An arginine stands out on an otherwise largely uncharged patch of PncC, a nicotinamide-nucleotide amidohydrolase from Pseudomonadota. The helices and loops around it form the site for our binder, an antibody Fv.

Target sequence: MLKRQWMLTTAESCTGGMIAAACTDLAGSSAWFERGFVTYSNEAKSDMLGVPAELIATHGAVSEPVARAMASGALQNSGAQVALSVTGIAGPSGGSPDKPVGTVWFGWATPNGVWSDMQRFDGDRAAVRAATVHHSITRLMELLSPPI

Starting design: VH: EVQLLESGGGLVQPGGSLRLSCAASGFTFSSFDMSWVRQAPGKGLEWVSSITSSGSRTYYADSVKGRFTISRDNSKNTLYLQMNSLRAEDTAVYYCARLKAFEGGTAGAFDVWGQGTTVTVSS VL: QAVLTQPASLSASPGASASLTCTLRSGLEVGYIPIYWYQQKPGSPPQYLLRYLSESQKQQGSGVPSRFSGSKDASANAGILLISGLQSEDEADYYCMIKWAGTYVFGGGTKLTVL

The two are predicted to dock like this:
């Protein structure tokens, strides 16, 4: 982040701000962390990030299209060059057969485009949330690194 | 009446410098983000730079980064653009523009524009 | 590849409708990116017309007639400015714009001729 003079913004649902907290835990983070959005409800995703309501209605909040829209919306509503988004089911309830507890969709937006993936984490609510924070940041760093 | 009035354009040699000003009236200047947008002769619009309402953050197009500096003086209702190391491709009409306040979860639009000031960079 | 692509020109008759397109490059998806539209008449600065994200999140510029409206064609990855009931005063250059990654990007513009 700092090497490119880029700013990061975050769009969090299931992590409740933990990614932003992890980012700001480092001294000097104001040089590369711009803002965080916590969009815990479906309405907040639309109101704060401009996620189309029909996208949520069609695919559900924990889905690839919504994760991508959240990352795009975070860029739209900030001065950042890079965004990451997370939406998932941390548990202990809220899962379904096709979206079990531990299912988390991720989005990343950069000047070049939008990327997404999905993870299914094991463990309790705290374990799922911690793994979500770790994966979101780890994949961002890989995405921004030049090839060796 | 909401009004933006640019000044400071002129003819300058390559490598030279100019400072543009934009005088704002008819609205609370300190409440709005501001931008510079330019248009080369016979060409389209190109965003140059933006500054937040307090002046705390500035943003630049890659084509001007490191050469141009946007600033504002909220006590004088004035926006500035310091242009250094000017090049022929910087020749354009430079517009001062106001960003409309955010509404409905989307970024603002350039809702008020000045008449522009012409910068010509020529040997 | 240009971020936003607009046709250079378009002609239409008075009273008819014109559809002006603004196509995003691959890697950007029009469905969740607001499209901003501006009109510029010769010798004048641009004027803000409208922005369109979705039917529930759209905004008309101050004093802009309702015959100007926005839409999107997802299959073409394009924003659309619709001008109905064309009048001779609608003859102008039209620019689309987006905000992406801390910058603003304009299309190349479309010259609309009303014949």
């Amino acid at each position: 982040m700092l090497k490119r003079q880029w700013m990061l913004t975050t769009a969090e649902s299931c992590t409740g701000g933990m990614i932003a907290a992890a980012c700001t835990d480092l001294a000097g983070s104001s040089a590369w962390f711009e803002r965080g959005f916590v969009t815990y409800s479906n309405e907040a995703k639309s109101d704060m990030l401009g996620v189309p309501a029909e996208l949520i209605a069609t695919h559900g909040a924990v889905s690839e299209p919504v994760a991508r829209a959240m990352a795009s919306g975070a860029l739209q509503n900030s001065g950042a060059q890079v965004a990451l988004s997370v939406t998932g089911i941390a548990g202990p309830s809220g899962g379904s057969p096709d979206k079990p507890v531990g299912t988390v969709w991720f989005g990343w937006a950069t000047p070049n485009g939008v990327w997404s993936d999905m993870q299914r984490f094991d463990g309790d609510r705290a374990a799922v949330r911690a793994a979500t924070v770790h994966h979101s940041i780890t994949r961002l760093m890989e995405l921004l690194s030049p090839p060796i | 009446e909401v009004q933006l009035l640019e000044s400071g354009g002129g003819l300058v040699q390559p490598g030279g410098s100019l400072r543009l000003s934009c005088a704002a009236s008819g609205f609370t200047f300190s409440s709005f983000d501001m931008s510079w947008v330019r248009q080369a002769p016979g060409k389209g619009l190109e965003w140059v730079s933006s500054i937040t309402s307090s002046g705390s953050r500035t943003y630049y197009a890659d084509s001007v980064k490191g050469r141009f500096t946007i600033s504002r003086d909220n006590s004088k209702n004035t926006l500035y653009l310091q242009m250094n190391s000017l090049r022929a491709e910087d020749t354009a009409v430079y517009y001062c523009a106001r960003l409309k306040a955010f509404e409905g979860g989307t970024a603002g639009a350039f809702d008020v524009w000045g008449q522009g000031t012409t910068v010509t960079v020529s040997s | 590849q240009a971020v936003l692509t607009q046709p250079a020109s378009l002609s239409a008759s008075p009273g008819a409708s014109a559809s002006l397109t603004c196509t995003l490059r691959s890697g950007l998806e029009v469905g969740y990116i607001p499209i901003y539209w501006y009109q510029q008449k010769p010798g004048s600065p641009p004027q803000y017309l409208l922005r369109y994200l979705s039917e529930s999140q759209k905004q008309q510029g101050s004093g802009v007639p309702s015959r100007f409206s926005g839409s999107k064609d997802a299959s073409a990855n394009a924003g659309i400015l619709l001008i109905s009931g064309l009048q001779s005063e609608d003859e102008a250059d039209y620019y689309c714009m987006i905000k992406w990654a801390g910058t603003y990007v304009f299309g190349g513009g479309t010259k609309l001729t009303v014949l």

Every structure and binding outcome here is a computational estimate, and none has been measured. Numbering runs sequentially along each chain, without a standard antibody scheme.

In the starting model, that arginine, target R68, forms a salt bridge with light-chain E29 in CDR-L1. Light-chain W100 in CDR-L3 lies between a target helix and the loop around target P111, while heavy-chain CDR-H3 reaches target N77. Each round tries substitutions on the current lead, the best design so far.

Problem: Up, down or flat: where does predicted binding go with heavy-chain G105->Q + light-chain Y32->K + light-chain L53->T + light-chain Q57->K?

Solution: Sharply down, so the starting design stays. Light-chain Y32 rested against target R68, A69 and S72, while light-chain L53 and Q57 covered target G50. The variant cannot be placed reliably. A lysine beside target R68 may be repelled, but any of the substitutions could contribute.

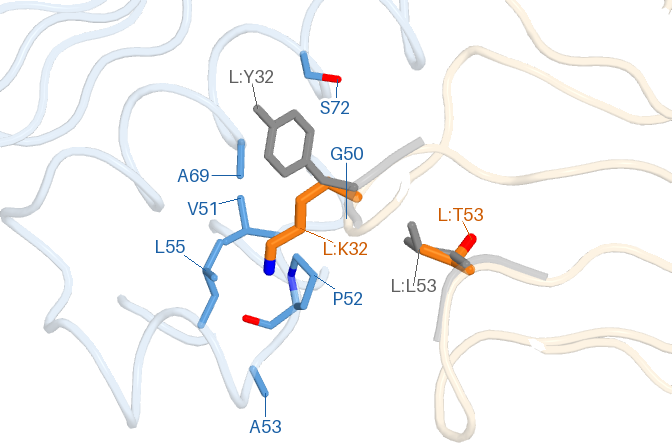
Light-chain Y32->K + L53->T are overlaid on the earlier pose near target G50, A69 and S72, with old side chains gray, new ones orange and target residues blue. These views use one predicted model apiece and draw its polar contacts as dashes; the text follows the consensus of the predictions, so the two can differ.

Problem: Is light-chain E29->R + Y32->F a predicted gain, loss or neutral change for binding?

Solution: A large loss, and the pair is dropped. No dependable pose emerges. Arginine puts a positive charge where glutamate paired with target R68, which seems a likelier cause than removing the tyrosine hydroxyl, though neither is tested alone.

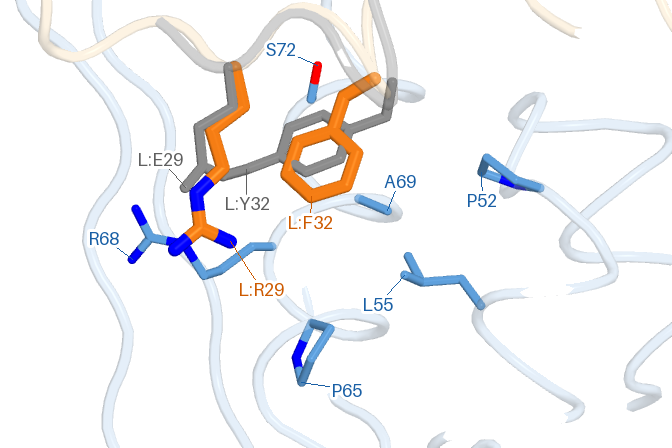
Light-chain E29->R + Y32->F are overlaid on the earlier pose beside target P65, R68 and S72.

Problem: Does heavy-chain Y59->L + light-chain Y32->T disrupt the modelled association?

Solution: No, it is about the same, and the current lead stays. Heavy-chain Y59 in CDR-H2 leaned on target G79, which leucine only grazes. Light-chain T32 gives up packing against target R68 but keeps target A69 and hydrogen-bonds to target S72 and Q76. Polar contacts may make up for the missing rings.

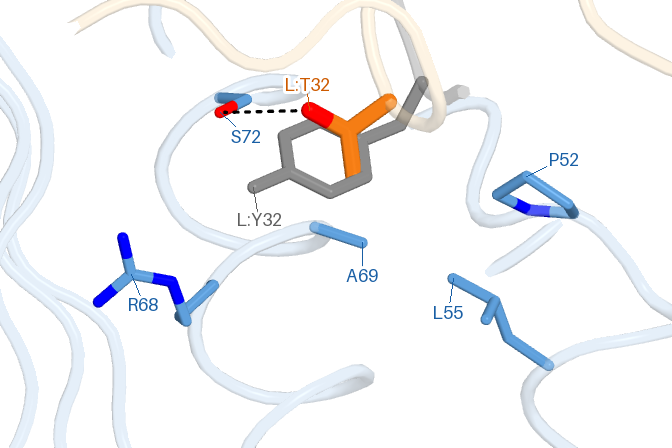
Light-chain Y32->T is shown with target R68, A69 and S72.

Problem: Is light-chain Y32->W + L53->Q expected to make the binder less effective?

Solution: Yes, less effective, and neither is kept. A larger ring replaces the tyrosine on the target helix, and a polar amide replaces the leucine against target G50. Without a trustworthy pose, the contacts cannot say which matters.

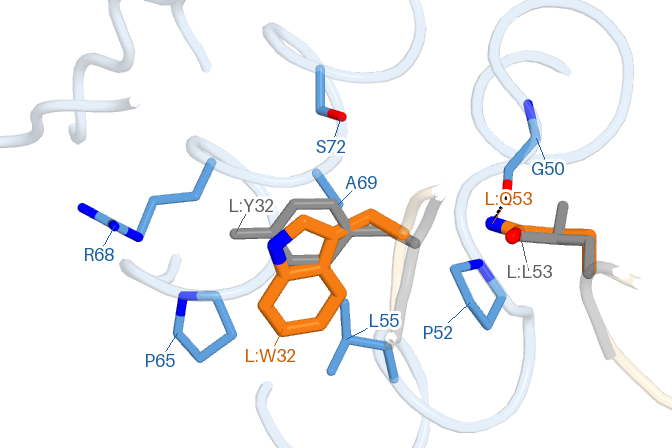
Light-chain Y32->W + L53->Q appear near target G50, P52, R68 and A69.

Problem: Does heavy-chain G105->R + light-chain W100->T enhance predicted affinity over the current lead?

Solution: No, it is greatly diminished, and the variant is discarded. The tryptophan spanned target S72, L75, A109, P111 and V114 and hydrogen-bonded to the backbone of target T110. Threonine is probably too small to cover that surface, although the new pose is uncertain and the heavy-chain arginine may share the blame.

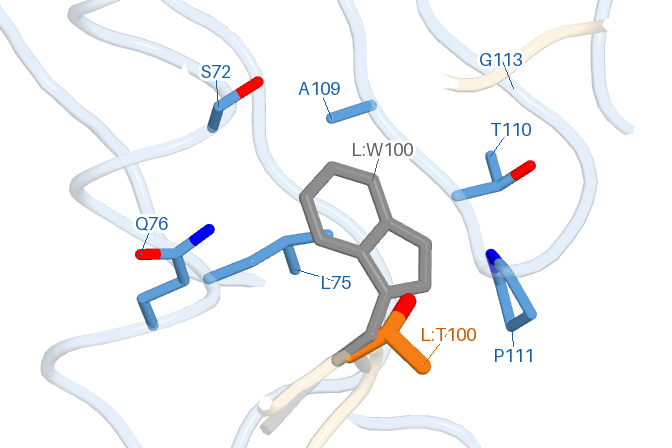
Light-chain W100->T is shown among target L75, A109, T110 and P111.

Problem: Does heavy-chain G105->I + heavy-chain T106->H + heavy-chain A107->I + light-chain A101->G improve computed binding?

Solution: No, it makes it much worse, and nothing is kept. The small CDR-H3 residues sat by target Q76 and N77, and light-chain A101 nestled against target Q81 and P111. Crowding in the first place or lost packing in the second could be responsible, but the model settles on no clear arrangement.

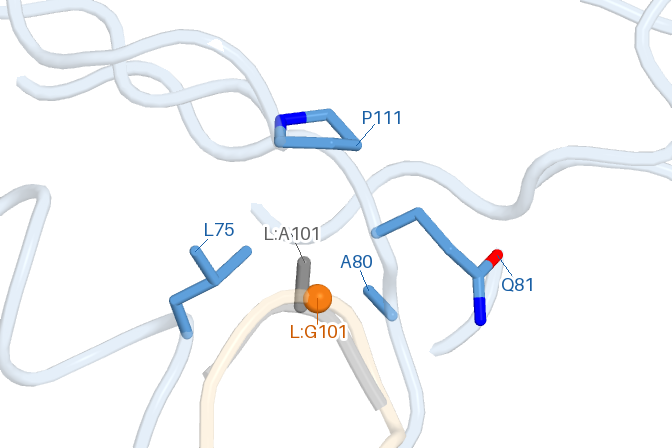
Light-chain A101->G is shown beside target A80, Q81 and P111.

Problem: Does light-chain E29->W + K99->E send predicted binding up or down, or leave it flat?

Solution: Far down, so the current lead holds. Tryptophan cannot form the salt bridge to target R68, and glutamate cannot donate the hydrogen bond that lysine gave the backbone of target S78. Either loss could matter, and there is no reliable pose to separate them.

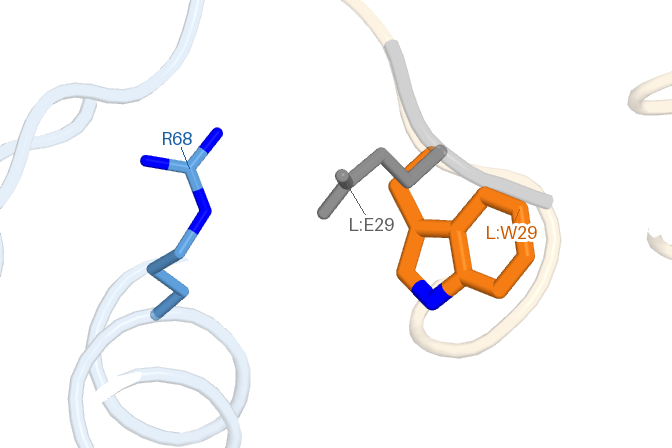
Light-chain E29->W is overlaid on the earlier pose next to target R68.

Problem: Gain, loss or neutral: how should we label light-chain E55->D + G102->S for modelled binding?

Solution: Gain, and this becomes the current lead. Light-chain G102 in CDR-L3 shared a backbone hydrogen bond with target A80. Serine instead sits against target G79 and hydrogen-bonds to target Q81, a plausible fit for a small polar group beside a loop. In CDR-L2, light-chain D55 just brushes target E54, where the glutamate had no lasting contact. Elsewhere, heavy-chain G105 gains backbone hydrogen bonds with target D47 and G50. The serine has the more visible role, but the credit belongs to the pair.

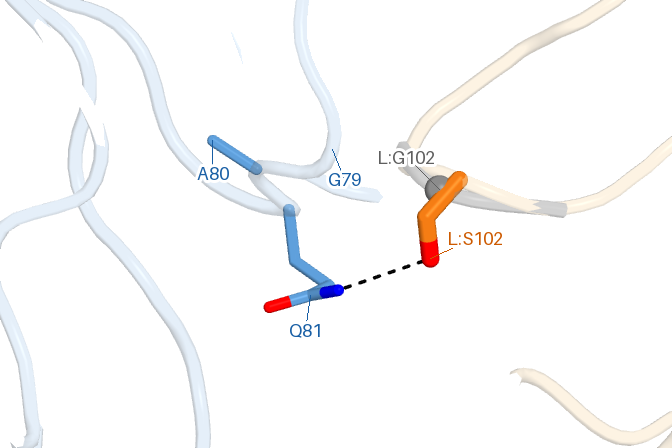
Light-chain G102->S is shown with target G79, A80 and Q81.

Problem: Is heavy-chain G105->E + light-chain D55->I predicted to disrupt association?

Solution: Yes, it is weakened, and both are dropped. Heavy-chain E105 leans on target N77 without glycine's backbone bonds to target D47, G50 and N77. Light-chain I55 still only skims target E54. Heavy-chain T106 rearranges its contacts and light-chain Q57 loses its bond to target S46, so the cost may be spread across the interface.

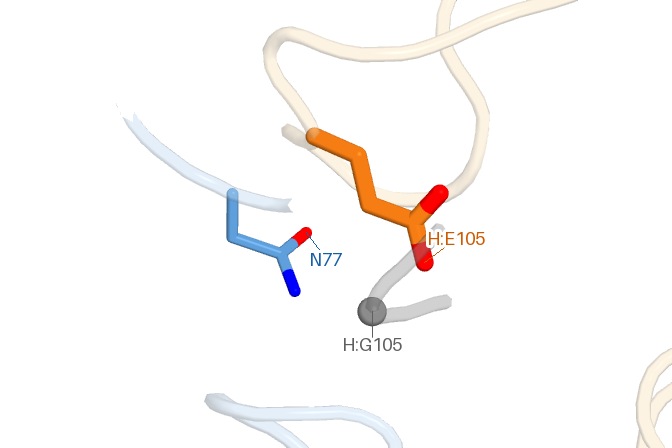
Heavy-chain G105->E is shown by target N77, with the old binder overlaid on the new pose.

Problem: Does heavy-chain G105->H + light-chain Y32->W leave a less effective binder in the model?

Solution: Yes, and the current lead is retained. Histidine packs and hydrogen-bonds with target N77 but lacks glycine's links to target D47 and G50. Tryptophan trades tyrosine's contact with target R68 for target L55. Both variants carrying this tryptophan have fallen behind, hinting at a poor fit, though it has never come alone.

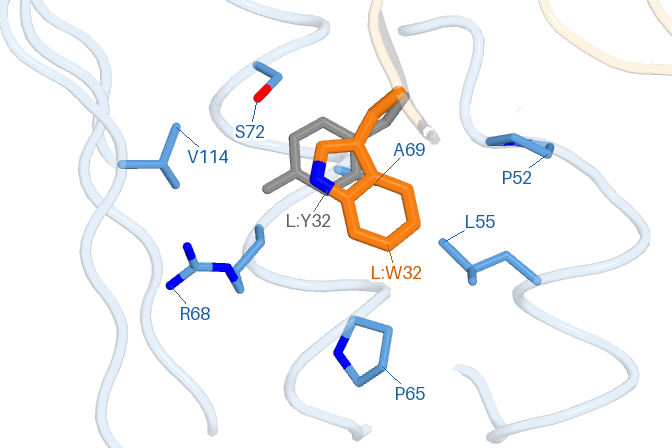
Light-chain Y32->W is shown among target L55, R68, A69 and S72.

Problem: Does heavy-chain Y59->R + light-chain S102->L show higher computed affinity than the current lead?

Solution: No, far lower, and it is set aside. Both original residues lay against target G79, and the serine also bonded to target Q81. Leucine's side chain cannot make that bond and may crowd the loop, while arginine adds a charge nearby. The pose is too uncertain to confirm either effect.

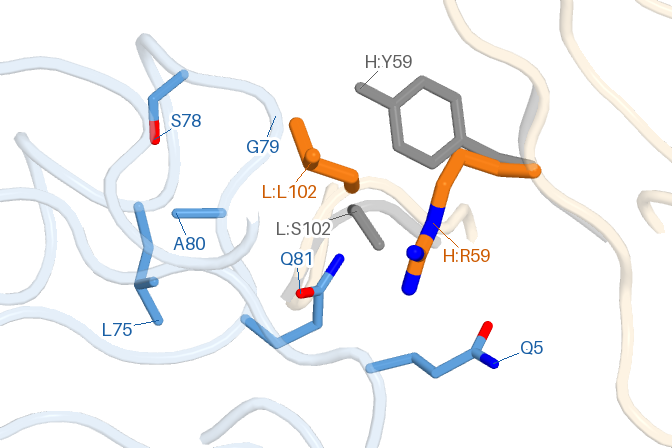
Heavy-chain Y59->R + light-chain S102->L are overlaid on the earlier pose around target G79, A80 and Q81.

Problem: Does heavy-chain E103->G + heavy-chain G105->L + light-chain G31->E + light-chain P34->N improve predicted binding?

Solution: Yes, and all four are carried forward. Light-chain P34 simply rested on target Q76, whereas asparagine hydrogen-bonds to it through both backbone and side chain. Amides can donate and accept, which makes asparagine a natural partner for glutamine. Light-chain W100 also gains contact with target Q76, and light-chain Y32 shifts from target S72 to target L55.

Heavy-chain G103 and light-chain E31 make no persistent contact, and heavy-chain L105 merely grazes target M48 and N77, so glycine's backbone bonds there prove dispensable in this combination. A better fit around target Q76 is a reasonable explanation, but no substitution is isolated.

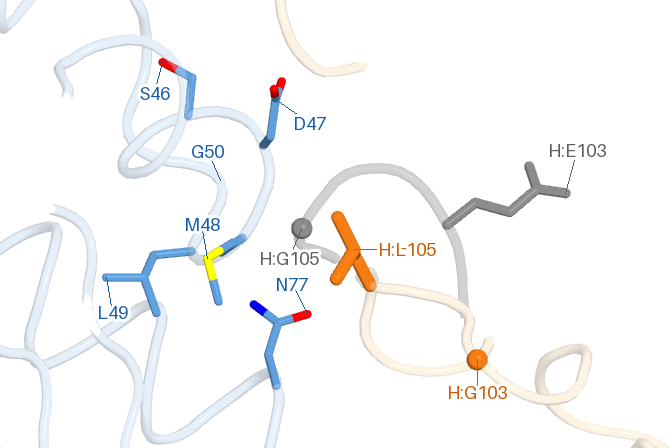
Heavy-chain E103->G + G105->L are shown near target D47, M48, G50 and N77.

Problem: With heavy-chain T106->G + light-chain Y32->F, is expected binding up, down or flat?

Solution: Flat, so the current lead stays. Glycine loses threonine's backbone bond to target N77 and only brushes target Q76. Phenylalanine lets go of target R68 but keeps the packing against target L55 and A69 and the backbone bond to target Q76. The tyrosine hydroxyl appears unnecessary here.

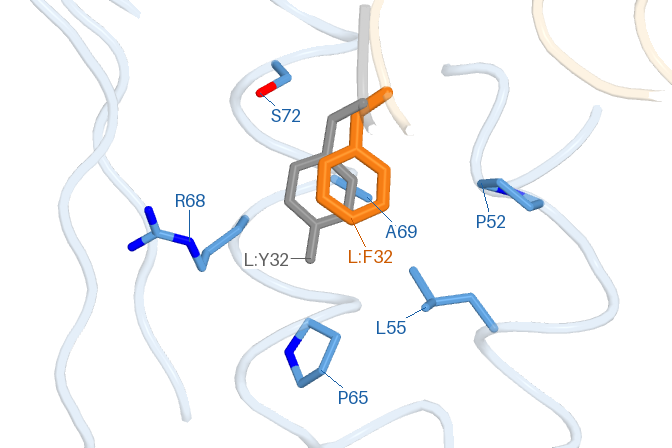
Light-chain Y32->F is shown with target L55, R68 and A69.

Problem: Does heavy-chain L105->F + light-chain E31->D count as gain, loss or neutral for predicted binding?

Solution: Neutral, and it is not adopted. Phenylalanine loses leucine's faint contacts with target M48 and N77, while aspartate just reaches target P52. Both positions are peripheral in this pose, which probably explains the indifference.

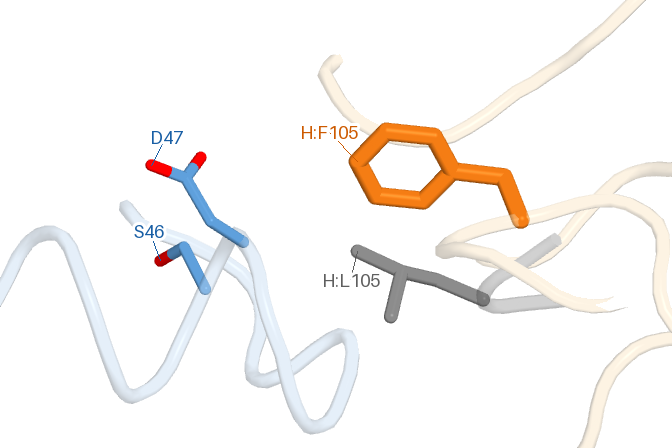
Heavy-chain L105->F is shown with target S46 and D47, the old binder overlaid on the new pose.

Problem: Does light-chain G27->Y + Y32->V + K99->Y + S102->R disrupt the computed association?

Solution: Yes, severely, and all are discarded. Light-chain Y27 now presses on target N112 and G113, while nearby light-chain R25 loses its bonds to the backbone of target P111 and N112. Light-chain V32 no longer reaches target L55 or R68. Light-chain Y99 and R102 replace hydrogen bonds to target Q76 and Q81, respectively, with packing, and heavy-chain Y59 leaves target G79. The added bulk may displace neighbors from their partners.

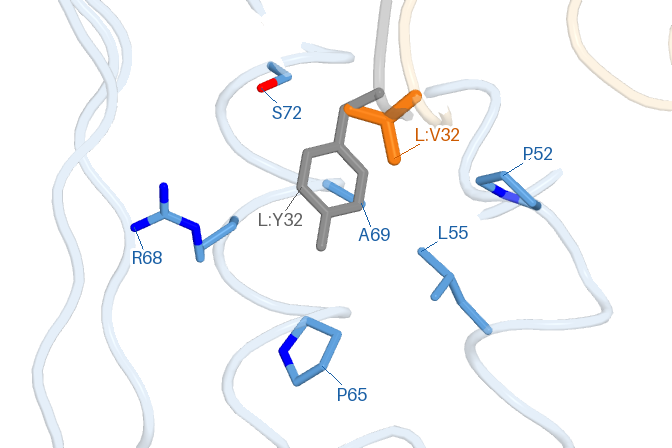
Light-chain Y32->V is shown among target P52, L55, R68 and A69.

Problem: Is the binder predicted to be less effective with heavy-chain A107->V + light-chain W100->L?

Solution: Yes, much less, and the current lead stands. Valine skims target Q76 and N77 just as alanine did. Leucine, however, retains only target P111 from tryptophan's broad footprint and loses the bond to target T110. Contacts with target G79 and N112 fall away elsewhere. Together with the earlier threonine variant, this suggests that the position needs a large ring, and that being hydrophobic is not enough.

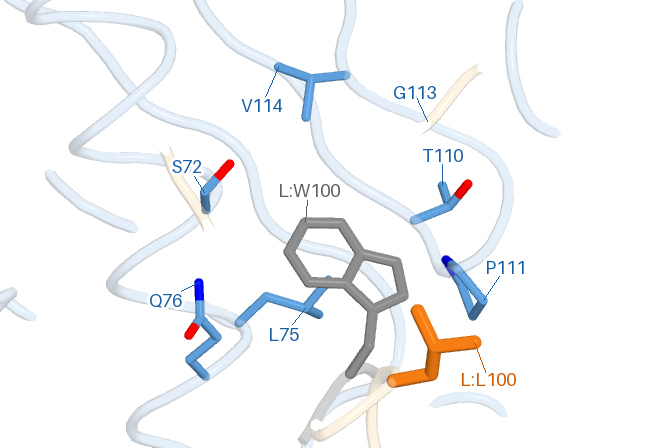
Light-chain W100->L is shown with target L75, Q76, T110 and P111.

Problem: Does heavy-chain T106->E + light-chain S102->V enhance modelled affinity over the current lead?

Solution: No, it is diminished, and neither is kept. Glutamate exchanges the backbone bond to target N77 for a salt bridge with target R35, but also approaches the negative charge of target E34. Valine packs along target G79, A80 and Q81 without serine's hydrogen bond, and heavy-chain Y59 slips off target G79. Repulsion and lost contacts may outweigh the new salt bridge.

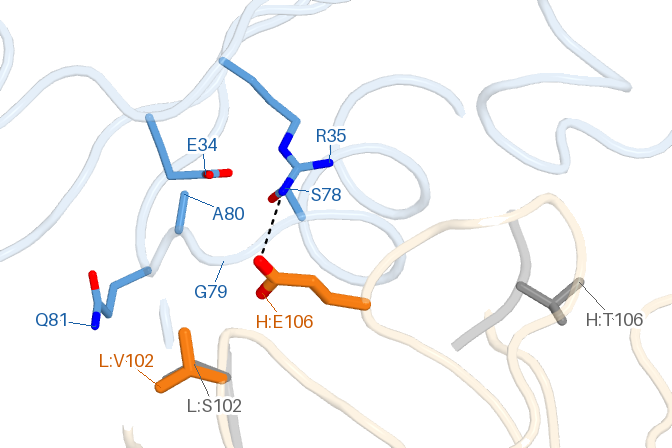
Heavy-chain T106->E + light-chain S102->V are shown near target E34, R35, G79 and Q81, with the old binder overlaid on the new pose.

The best design overall comes from round 12 and carries heavy-chain E103->G + G105->L and light-chain G31->E + P34->N + E55->D + G102->S. It is predicted to bind far better than the start, with moderate confidence in the modelled interface.

Final design: VH: EVQLLESGGGLVQPGGSLRLSCAASGFTFSSFDMSWVRQAPGKGLEWVSSITSSGSRTYYADSVKGRFTISRDNSKNTLYLQMNSLRAEDTAVYYCARLKAFGGLTAGAFDVWGQGTTVTVSS VL: QAVLTQPASLSASPGASASLTCTLRSGLEVEYINIYWYQQKPGSPPQYLLRYLSDSQKQQGSGVPSRFSGSKDASANAGILLISGLQSEDEADYYCMIKWASTYVFGGGTKLTVL

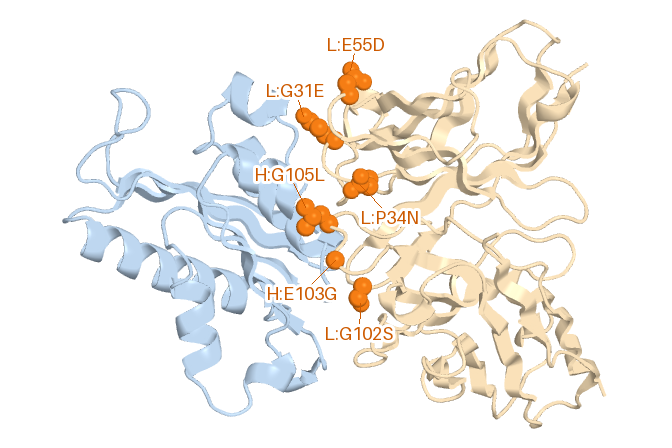
The whole final complex is shown with the target pale blue, the binder pale orange and side chains that differ from the start as orange spheres.

The predictions favor an interface carried mainly by the light chain. They favor tryptophan at light-chain 100, spanning the surface from target L75 to P111, and glutamate at light-chain 29, opposite target R68. Around these go hydrogen-bonding groups: light-chain R25 and K99 for the target's backbone, an amide at light-chain 34 for target Q76, and a small polar residue at light-chain 102 for target Q81.

Light-chain 32 has some latitude, with threonine and phenylalanine each appearing in a neutral variant, and heavy-chain 105 and light-chain 31 look tolerant in the final pose. Because substitutions always came in groups, all these preferences are inferences. The predictions argue against shrinking light-chain W100, removing the charge of light-chain E29 or K99, placing a larger hydrophobic or charged residue at light-chain 102, and adding a salt bridge where a like charge sits next door.